Substitutions in a minibinder against an OmpA-like domain

The site on this target, an OmpA-like domain-containing protein from a Deltaproteobacteria bacterium, is made largely of loops in which arginines lie beside nonpolar and aromatic residues. A binder has to accommodate charged groups that are costly to take out of water while also covering the hydrocarbon surface between them. All structures and outcomes here are computed, and no experiment backs any statement about binding.

Target sequence: MRATVSIVTVLASLSMSACSMTTAILHEDSPVQVAAARPAGPEPEPPSRVTMEAERIRVDEKIHFETASADISSDSDSLLREIAQVMNDNAHVRKVRIEGHTDNQGAARYNLDLSRRRARAVVARLVENGVAAERLEAAGYGLRRPVETNDTDAGRAANRRVEFNITEQDEAAADEQTSGGAQ

Starting binder, 92 residues: SPEELAKAIVDVLFTGEFDEELAFRLLKEGLPLLDDEEDLRYMLKFARGMSPEQRRKFFRDLLGGDDKDELKEDYPDFDEKIFDIIVEAAER

The predicted pose of the binder on its target:
Amino acid sequence: MRATVSIVTVLASLSMSACSMTTAILHEDSPVQVAAARPAGPEPEPPSRVTMEAERIRVDEKIHFETASADISSDSDSLLREIAQVMNDNAHVRKVRIEGHTDNQGAARYNLDLSRRRARAVVARLVENGVAAERLEAAGYGLRRPVETNDTDAGRAANRRVEFNITEQDEAAADEQTSGGAQ
Amino acid sequence: SPEELAKAIVDVLFTGEFDEELAFRLLKEGLPLLDDEEDLRYMLKFARGMSPEQRRKFFRDLLGGDDKDELKEDYPDFDEKIFDIIVEAAER
């Protein structure tokens, strides 16, 4: 009789703990983790998110930095590899300027420095991914080149960006590629 | 004079019709911290679509928060009186 009571007490405690933890883990791990809608919702398929255009590389996803930092979030590693791949697939593009931009939060000179440091960090990562360093330059403009109003959260988010502008490319090779040979 | 230049800048930026080319010439003379002509033209083109109140906020953000002693050191032609008049007008 004594041993039976002790065993039941221990099992009841463990069962309640395990049940609660198991239920929480299963809900978070199974339905949320397998939610293919997250990859399909806000983030496009990798090949479609980086496009070489005539005057820029269009990137449909933001490069993420740690707060108030030039440290690139690991979430952007695959995007930076795709940008590097697009540059290496387009050897006629000789120079791309990586442009850092901020919203209006903080002092103007602080933001100028932050945007310069962020642009340099992106350049460094592209070099690590196999882009020749002489094909890259970094610039930071802080809040001086907004694309939207800074009066809204959406406008500020649009202004917090990195741009990839082509500053030099081979005209003869580009002409043959773009003209289709008719001339 | 500095006061006349600052008043002309305030008038072109914050009162009535926005003259982009006049603003470019006056700002280049009066605010040497806006020393990149390409940046200045971009900023003025962007400001063209703004109301006077929106332009006040835009230039307040652009010029605000900086240490004037550092500006004097970095920009030998920096005129604190012009800067102060413009910033005060933008904060109105």
């Amino acid at each position: 009789m004594r041993a039976t009571v002790s065993i039941v007490t221990v099992l009841a405690s463990l069962s309640m703990s395990a049940c609660s933890m198991t239920t929480a883990i299963l809900h978070e791990d199974s339905p949320v983790q397998v939610a293919a809608a997250r990859p399909a919702g806000p983030e496009p398929e990798p090949p479609s998110r980086v496009t070489m255009e005539a005057e820029r590389i269009r990137v449909d996803e933001k490069i993420h930095f740690e707060t108030a930092s030039a440290d690139i979030s690991s979430d952007s590693d695959s995007l930076l590899r795709e940008i590097a791949q697009v540059m290496n697939d387009n050897a006629h593009v000789r120079k791309v300027r990586i442009e850092g931009h901020t919203d209006n939060q903080g002092a103007a000179r602080y933001n100028l420095d932050l945007s310069r440091r962020r642009a340099r960090a992106v350049v460094a990562r592209l070099v690590e991914n196999g882009v020749a360093a002489e094909r890259l330059e970094a610039a930071g403009y802080g809040l001086r080149r907004p694309v939207e109003t800074n009066d809204t959260d959406a406008g500020r988010a649009a202004n917090r960006r990195v741009e990839f502008n082509i500053t030099e490319q081979d005209e003869a090779a580009a002409d043959e590629q773009t003209s289709g040979g008719a001339q | 004079s500095p006061e006349e230049l600052a008043k002309a800048i305030v008038d072109v930026l914050f009162t009535g019709e926005f003259d982009e080319e006049l603003a470019f010439r006056l700002l280049k003379e009066g605010l040497p911290l806006l020393d990149d002509e390409e940046d200045l033209r971009y900023m003025l083109k962007f400001a063209r679509g703004m109301s006077p109140e929106q332009r006040r906020k835009f230039f307040r953000d652009l010029l605000g928060g900086d240490d004037k002693d550092e500006l004097k050191e970095d920009y030998p032609d920096f005129d604190e009186k012009i800067f102060d008049i413009i910033v005060e007008a933008a904060e109105r």

In the starting model, binder helices 3 and 4 lie against the target loop from Tyr141 to Glu148, while Asp66 and Asp74 of the binder reach target Arg109. Each variant is built on the best design so far, called the template, and compared with it.

1. Phe46Ala truncates a ring on binder helix 3 that rests against target Pro146, Val147 and Glu148. The variant is likely a much poorer binder than the template. Ala46 makes no lasting contact, binder Tyr42 loses its hold on Pro146, and binder Glu38 loses its salt bridge to target Arg145. The ring probably both covers the loop and steadies its neighbours. The template stays.

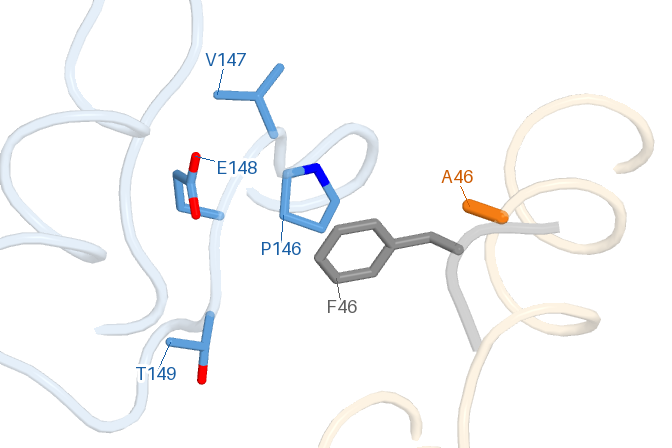
Phe46Ala beside target Pro146, Val147, Glu148 and Thr149, with the old side chain gray, the new one orange and target residues blue. Here and below, any dashes link polar atoms that lie close in one sampled model; the text counts only contacts that most of the models share.

2. Gly64Val adds a branched side chain in a binder loop, where the glycine only grazes target Ala107 and Ala108. It seems to enhance predicted affinity. Val64 brushes the same alanines just as lightly, so the contacts do not explain the gain, though valine may restrict the loop's flexibility. This variant becomes the template.

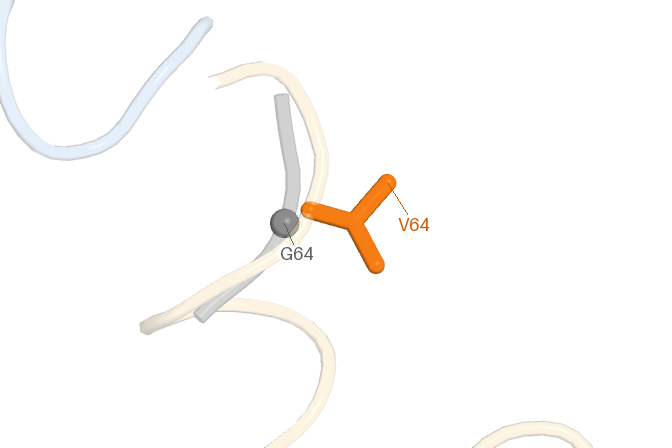
Gly64Val, with no target residue near enough to be drawn.

3. Leu62Glu and Glu70Trp come together. Leu62, on binder helix 4, lies against target Leu143 and Arg144, and Glu70, on helix 5, skims target Arg109. The prediction is a large regression from the template. Glu62 keeps both contacts and adds a salt bridge to Arg144, while Trp70 settles against Arg109. A carboxylate beside Leu143 may be costly to bury, but this pair alone cannot apportion the loss. Neither is kept.

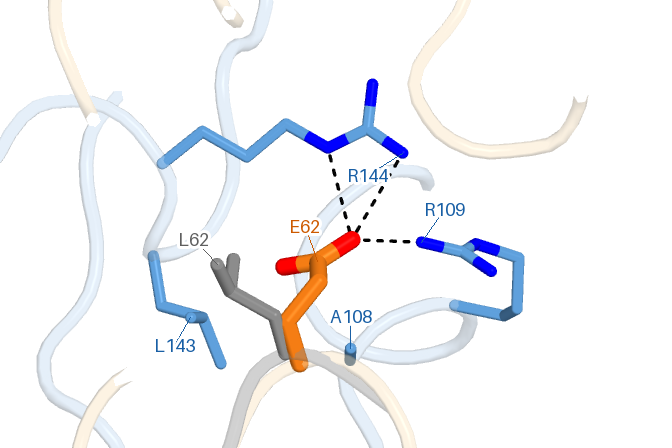
Leu62Glu with target Ala108, Arg109, Leu143 and Arg144.

4. Leu33Asp and Tyr42His alter a binder loop and helix 3. Leu33 forms a backbone hydrogen bond to target Arg144; Tyr42 lies across Arg145 and Pro146 and hydrogen-bonds to the proline's backbone. The modelled hold on the target is far looser. Both hydrogen bonds survive, but His42 rests only against Arg145. The smaller ring may leave Pro146 poorly covered, although Asp33 could also be responsible. Both are dropped.

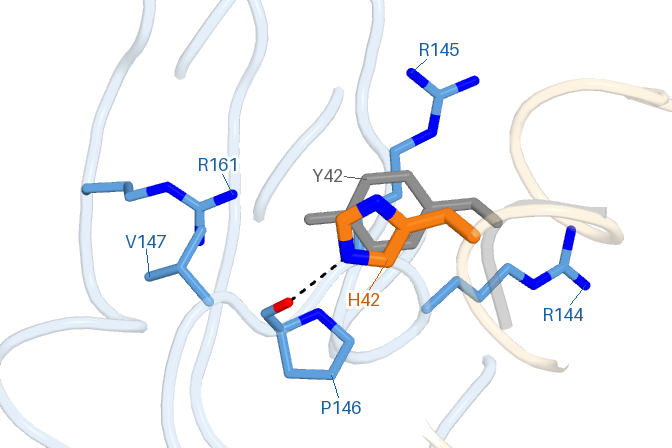
Tyr42His with target Arg144, Arg145, Pro146, Val147 and Arg161.

5. Met43Gln and Leu62Ala replace two nonpolar binder residues that flank target Arg144, with Leu62 also touching Leu143. Together they yield a much weaker predicted binder. The pose shifts: Gln43 hydrogen-bonds to the Arg144 backbone, and Ala62 loses steady contact. Binder Leu33 loses its hydrogen bond, and binder Asp39 and Asp61 no longer rest against target Tyr141 and Asn104, respectively. Nonpolar bulk around the arginine's hydrocarbon stem may help seat the binder, but neither substitution is isolated. The template stands.

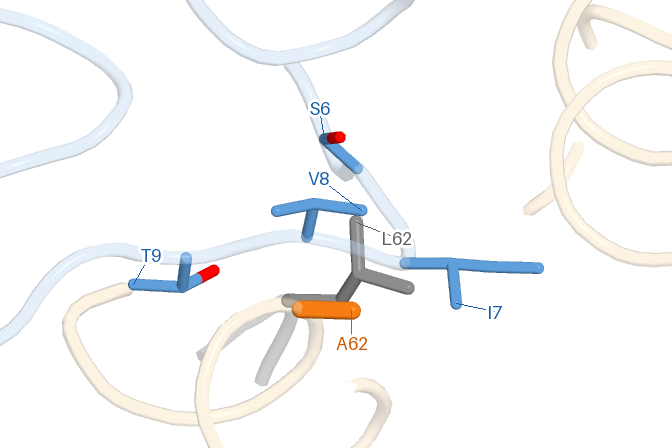
Leu62Ala, with the earlier binder laid onto the variant's pose and target Ser6, Ile7, Val8 and Thr9 drawn.

6. Phe58Leu exchanges a ring on binder helix 4, in contact with target Pro146, for an aliphatic side chain. The substitution sharply reduces computed affinity. Leu58 has no persistent target contact. Aromatic faces pair well with proline rings, and leucine probably lacks the reach and flat surface needed here. Phe58 is retained.

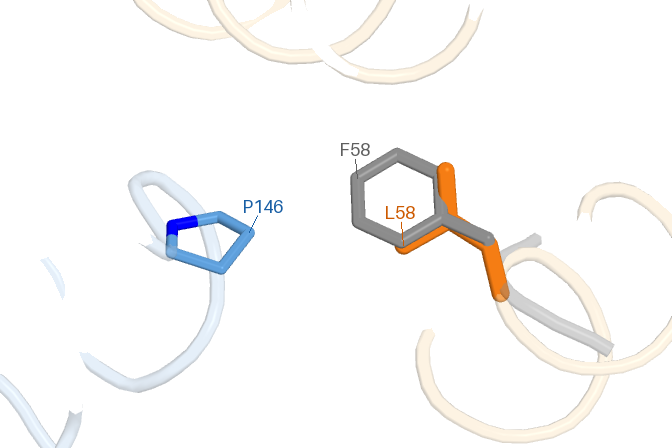
Phe58Leu beside target Pro146.

7. Asp39Phe is paired with Gly65Met. Asp39, on binder helix 3, forms salt bridges with target Arg144 and Arg145 and touches Tyr141; Gly65, in a loop, just reaches target Ala107. This is likely a far poorer binder than the template. The model cannot place it reliably, so new contacts cannot be read. Removing a charge shared by two arginines is a plausible cause, though Met65 may also disturb its loop. Neither goes forward.

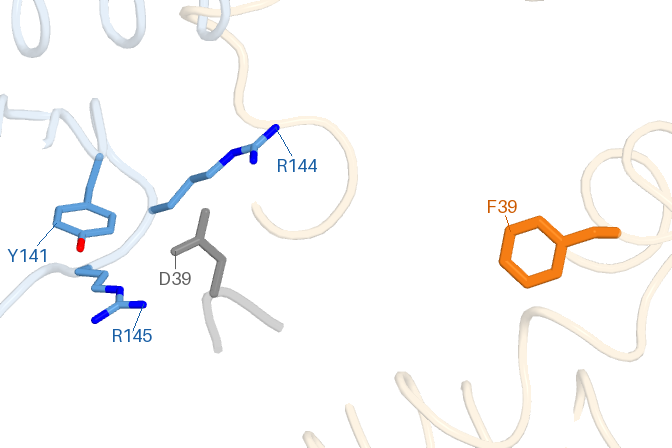
Asp39Phe, laid onto the earlier design's pose, with target Tyr141, Arg144 and Arg145.

8. Met43Leu and Glu70Tyr change the binder methionine lying against target Arg144 and the glutamate at the fringe of Arg109. The pair seems to diminish predicted affinity greatly. Again no dependable binding position emerges. Branched leucine may fit less well than flexible methionine, or losing an acid near Arg109 may matter; the two cannot be separated. The template is unchanged.

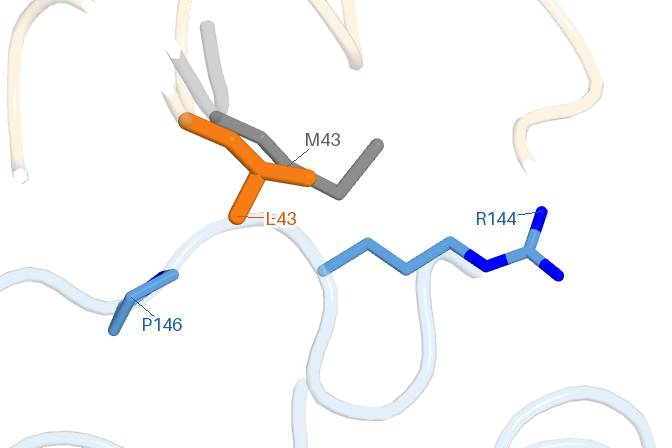
Met43Leu with target Arg144 and Pro146.

9. Val64Gly restores the original glycine near target Ala107 and Ala108, while Asp74Glu lengthens the acid on binder helix 5 that pairs with target Arg109. The computed result is a regression from the template. Glu74 preserves the salt bridge, and Gly64 makes no steady contact. Given variant 2, giving up valine could account for the decline, leaving the effect of Glu74 uncertain. Val64 and Asp74 remain.

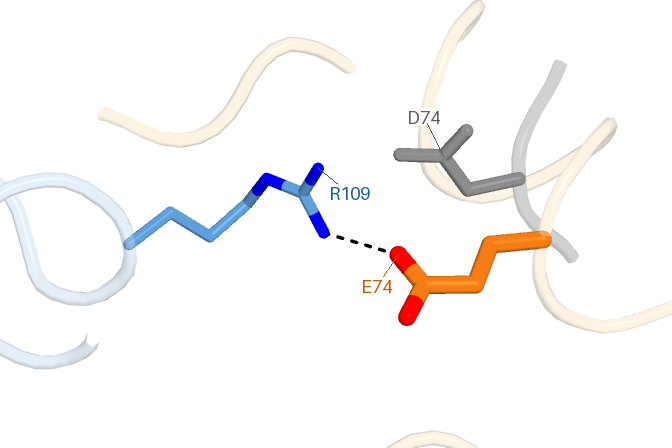
Asp74Glu beside target Arg109.

10. Phe46Tyr adds a hydroxyl to the binder ring that covers target Pro146, Val147 and Glu148. The predicted hold is looser. Tyr46 hydrogen-bonds to the Glu148 backbone but rests only against Pro146, and binder Tyr42 loses its packing with that proline. The new bond apparently fails to repay the lost coverage, although the cost is smaller than with alanine. Phe46 stays.

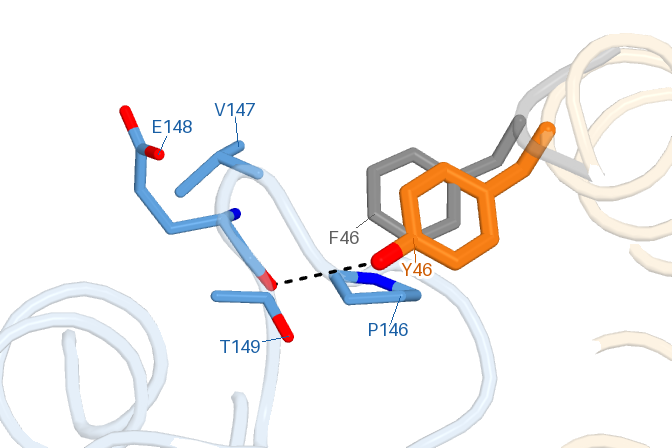
Phe46Tyr with target Pro146, Val147, Glu148 and Thr149.

11. Leu62Glu now appears alone, replacing the binder leucine next to target Leu143 and Arg144. It yields a weaker binder in the model. Glu62 and binder Asp35 both gain salt bridges to Arg144, but the Leu143 contact disappears. Since variant 3 kept that contact and still declined, the likelier common problem is a charge in a partly nonpolar setting. The milder loss here suggests that Glu70Trp added a cost of its own. The substitution is discarded.

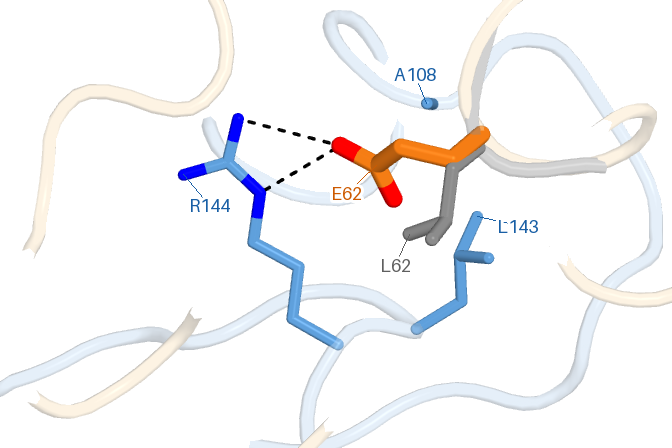
Leu62Glu with target Ala108, Leu143 and Arg144.

12. Lys57Gly and Leu62Met both fall on binder helix 4, where Lys57 touches target Asp151 and Leu62 touches Leu143 and Arg144. The combination enhances predicted affinity. Gly57 gives up the Asp151 contact, while Met62 keeps both of leucine's partners. Methionine may mould itself better to this surface while staying nonpolar, but neither substitution can be credited separately. Both enter the template.

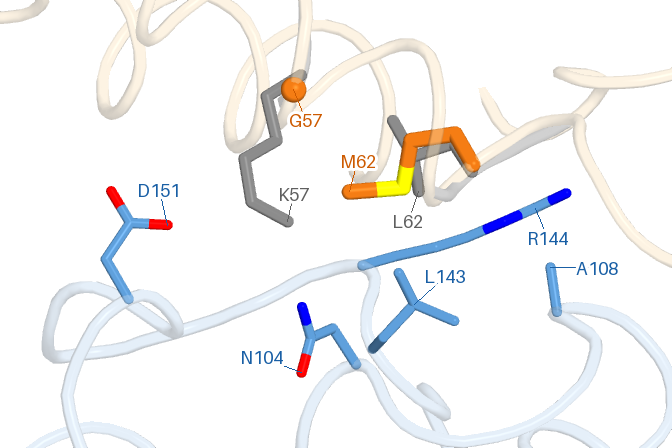
Leu62Met and Lys57Gly with target Asn104, Ala108, Leu143, Arg144 and Asp151.

13. Asp61Glu adds a methylene to the acid on binder helix 4 that touches and hydrogen-bonds to target Asn104. The variant is likely a much poorer binder than the template. Glu61 makes the same contacts, so they do not explain the drop; the longer chain may reach Asn104 only with strain. Asp61 is kept.

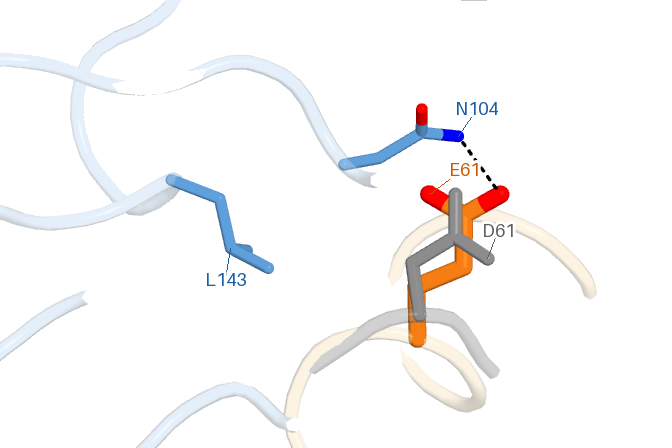
Asp61Glu with target Asn104 and Leu143.

14. Leu34Asn puts an amide in a binder loop, where leucine makes only glancing contact with target Arg144. It seems to diminish computed affinity substantially. Asn34 remains peripheral, yet binder Leu33 loses its backbone hydrogen bond to Arg144, and binder Leu71 loses contact with target Arg109. Leu34 may support the binder's own structure and so position other residues. The template holds.

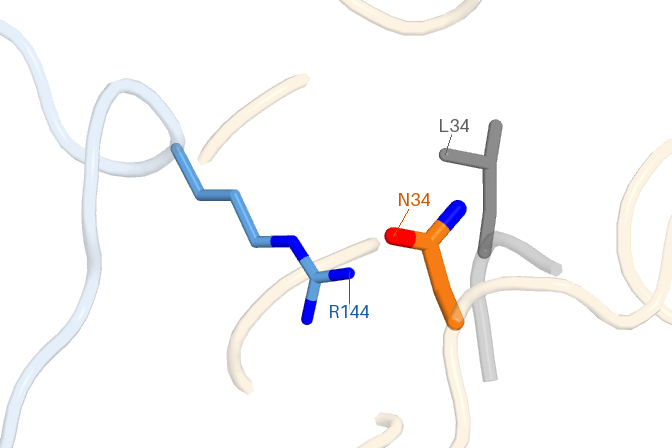
Leu34Asn beside target Arg144.

15. Leu34Glu places an acid at the same binder position, on the edge of target Arg144. The prediction is a large regression from the template. Glu34 lies against the arginine and forms a salt bridge, but the Leu33 hydrogen bond is again lost. That shared loss suggests leucine shapes this loop in a way neither polar residue can. Leu34 stays.

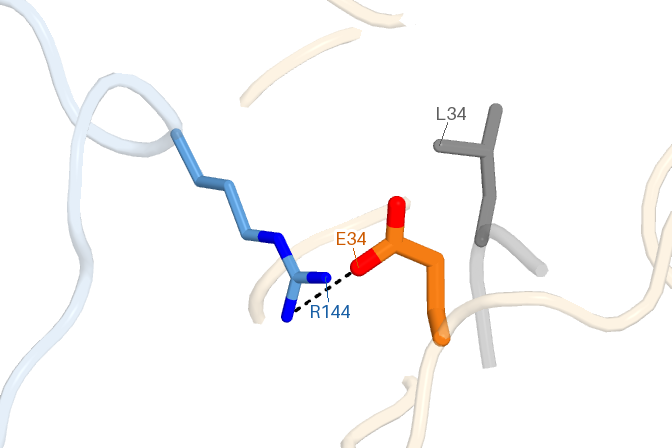
Leu34Glu beside target Arg144.

The best design is variant 12, which carries Lys57Gly, Leu62Met and Gly64Val. It is predicted to bind better than the starting design, and its interface is modelled with confidence.

Final binder: SPEELAKAIVDVLFTGEFDEELAFRLLKEGLPLLDDEEDLRYMLKFARGMSPEQRRGFFRDMLVGDDKDELKEDYPDFDEKIFDIIVEAAER

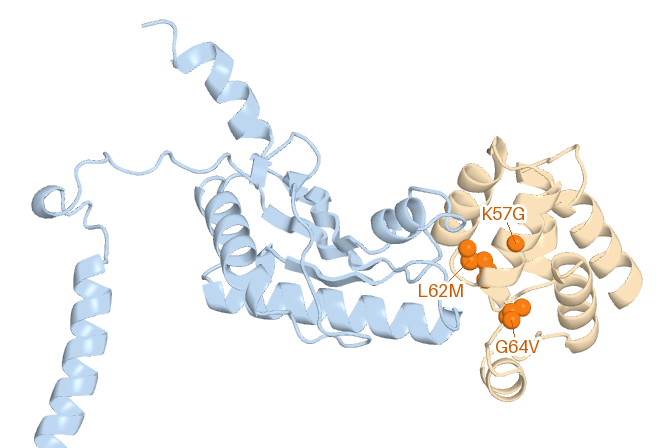
The final complex, with the target pale blue, the binder pale orange and side chains that differ from the start shown as orange spheres.

The predictions favor a binder that surrounds target Arg144, Arg145 and Pro146 with complementary chemistry. Pro146 calls for aromatic cover, with the clearest evidence for binder Phe46 and Phe58, joined by Tyr42. Arg144 suits nonpolar neighbours, Met43 and Met62, along with a backbone hydrogen bond from Leu33 that appears to depend on Leu34. Binder Asp35, Glu38 and Asp39 supply charge to the two arginines, though their individual worth is untested. Farther out, target Asn104 prefers the short Asp61, target Arg109 is met by Asp66, Leu71 and Asp74, and valine is favored over glycine at binder position 64.

The models discourage shrinking the aromatic residues, adding a hydroxyl at position 46, lengthening Asp61, or making positions 34 and 62 polar. Above all, they caution against trading a nonpolar residue for an extra salt bridge to Arg144: each variant that does so gains the bridge and loses predicted affinity.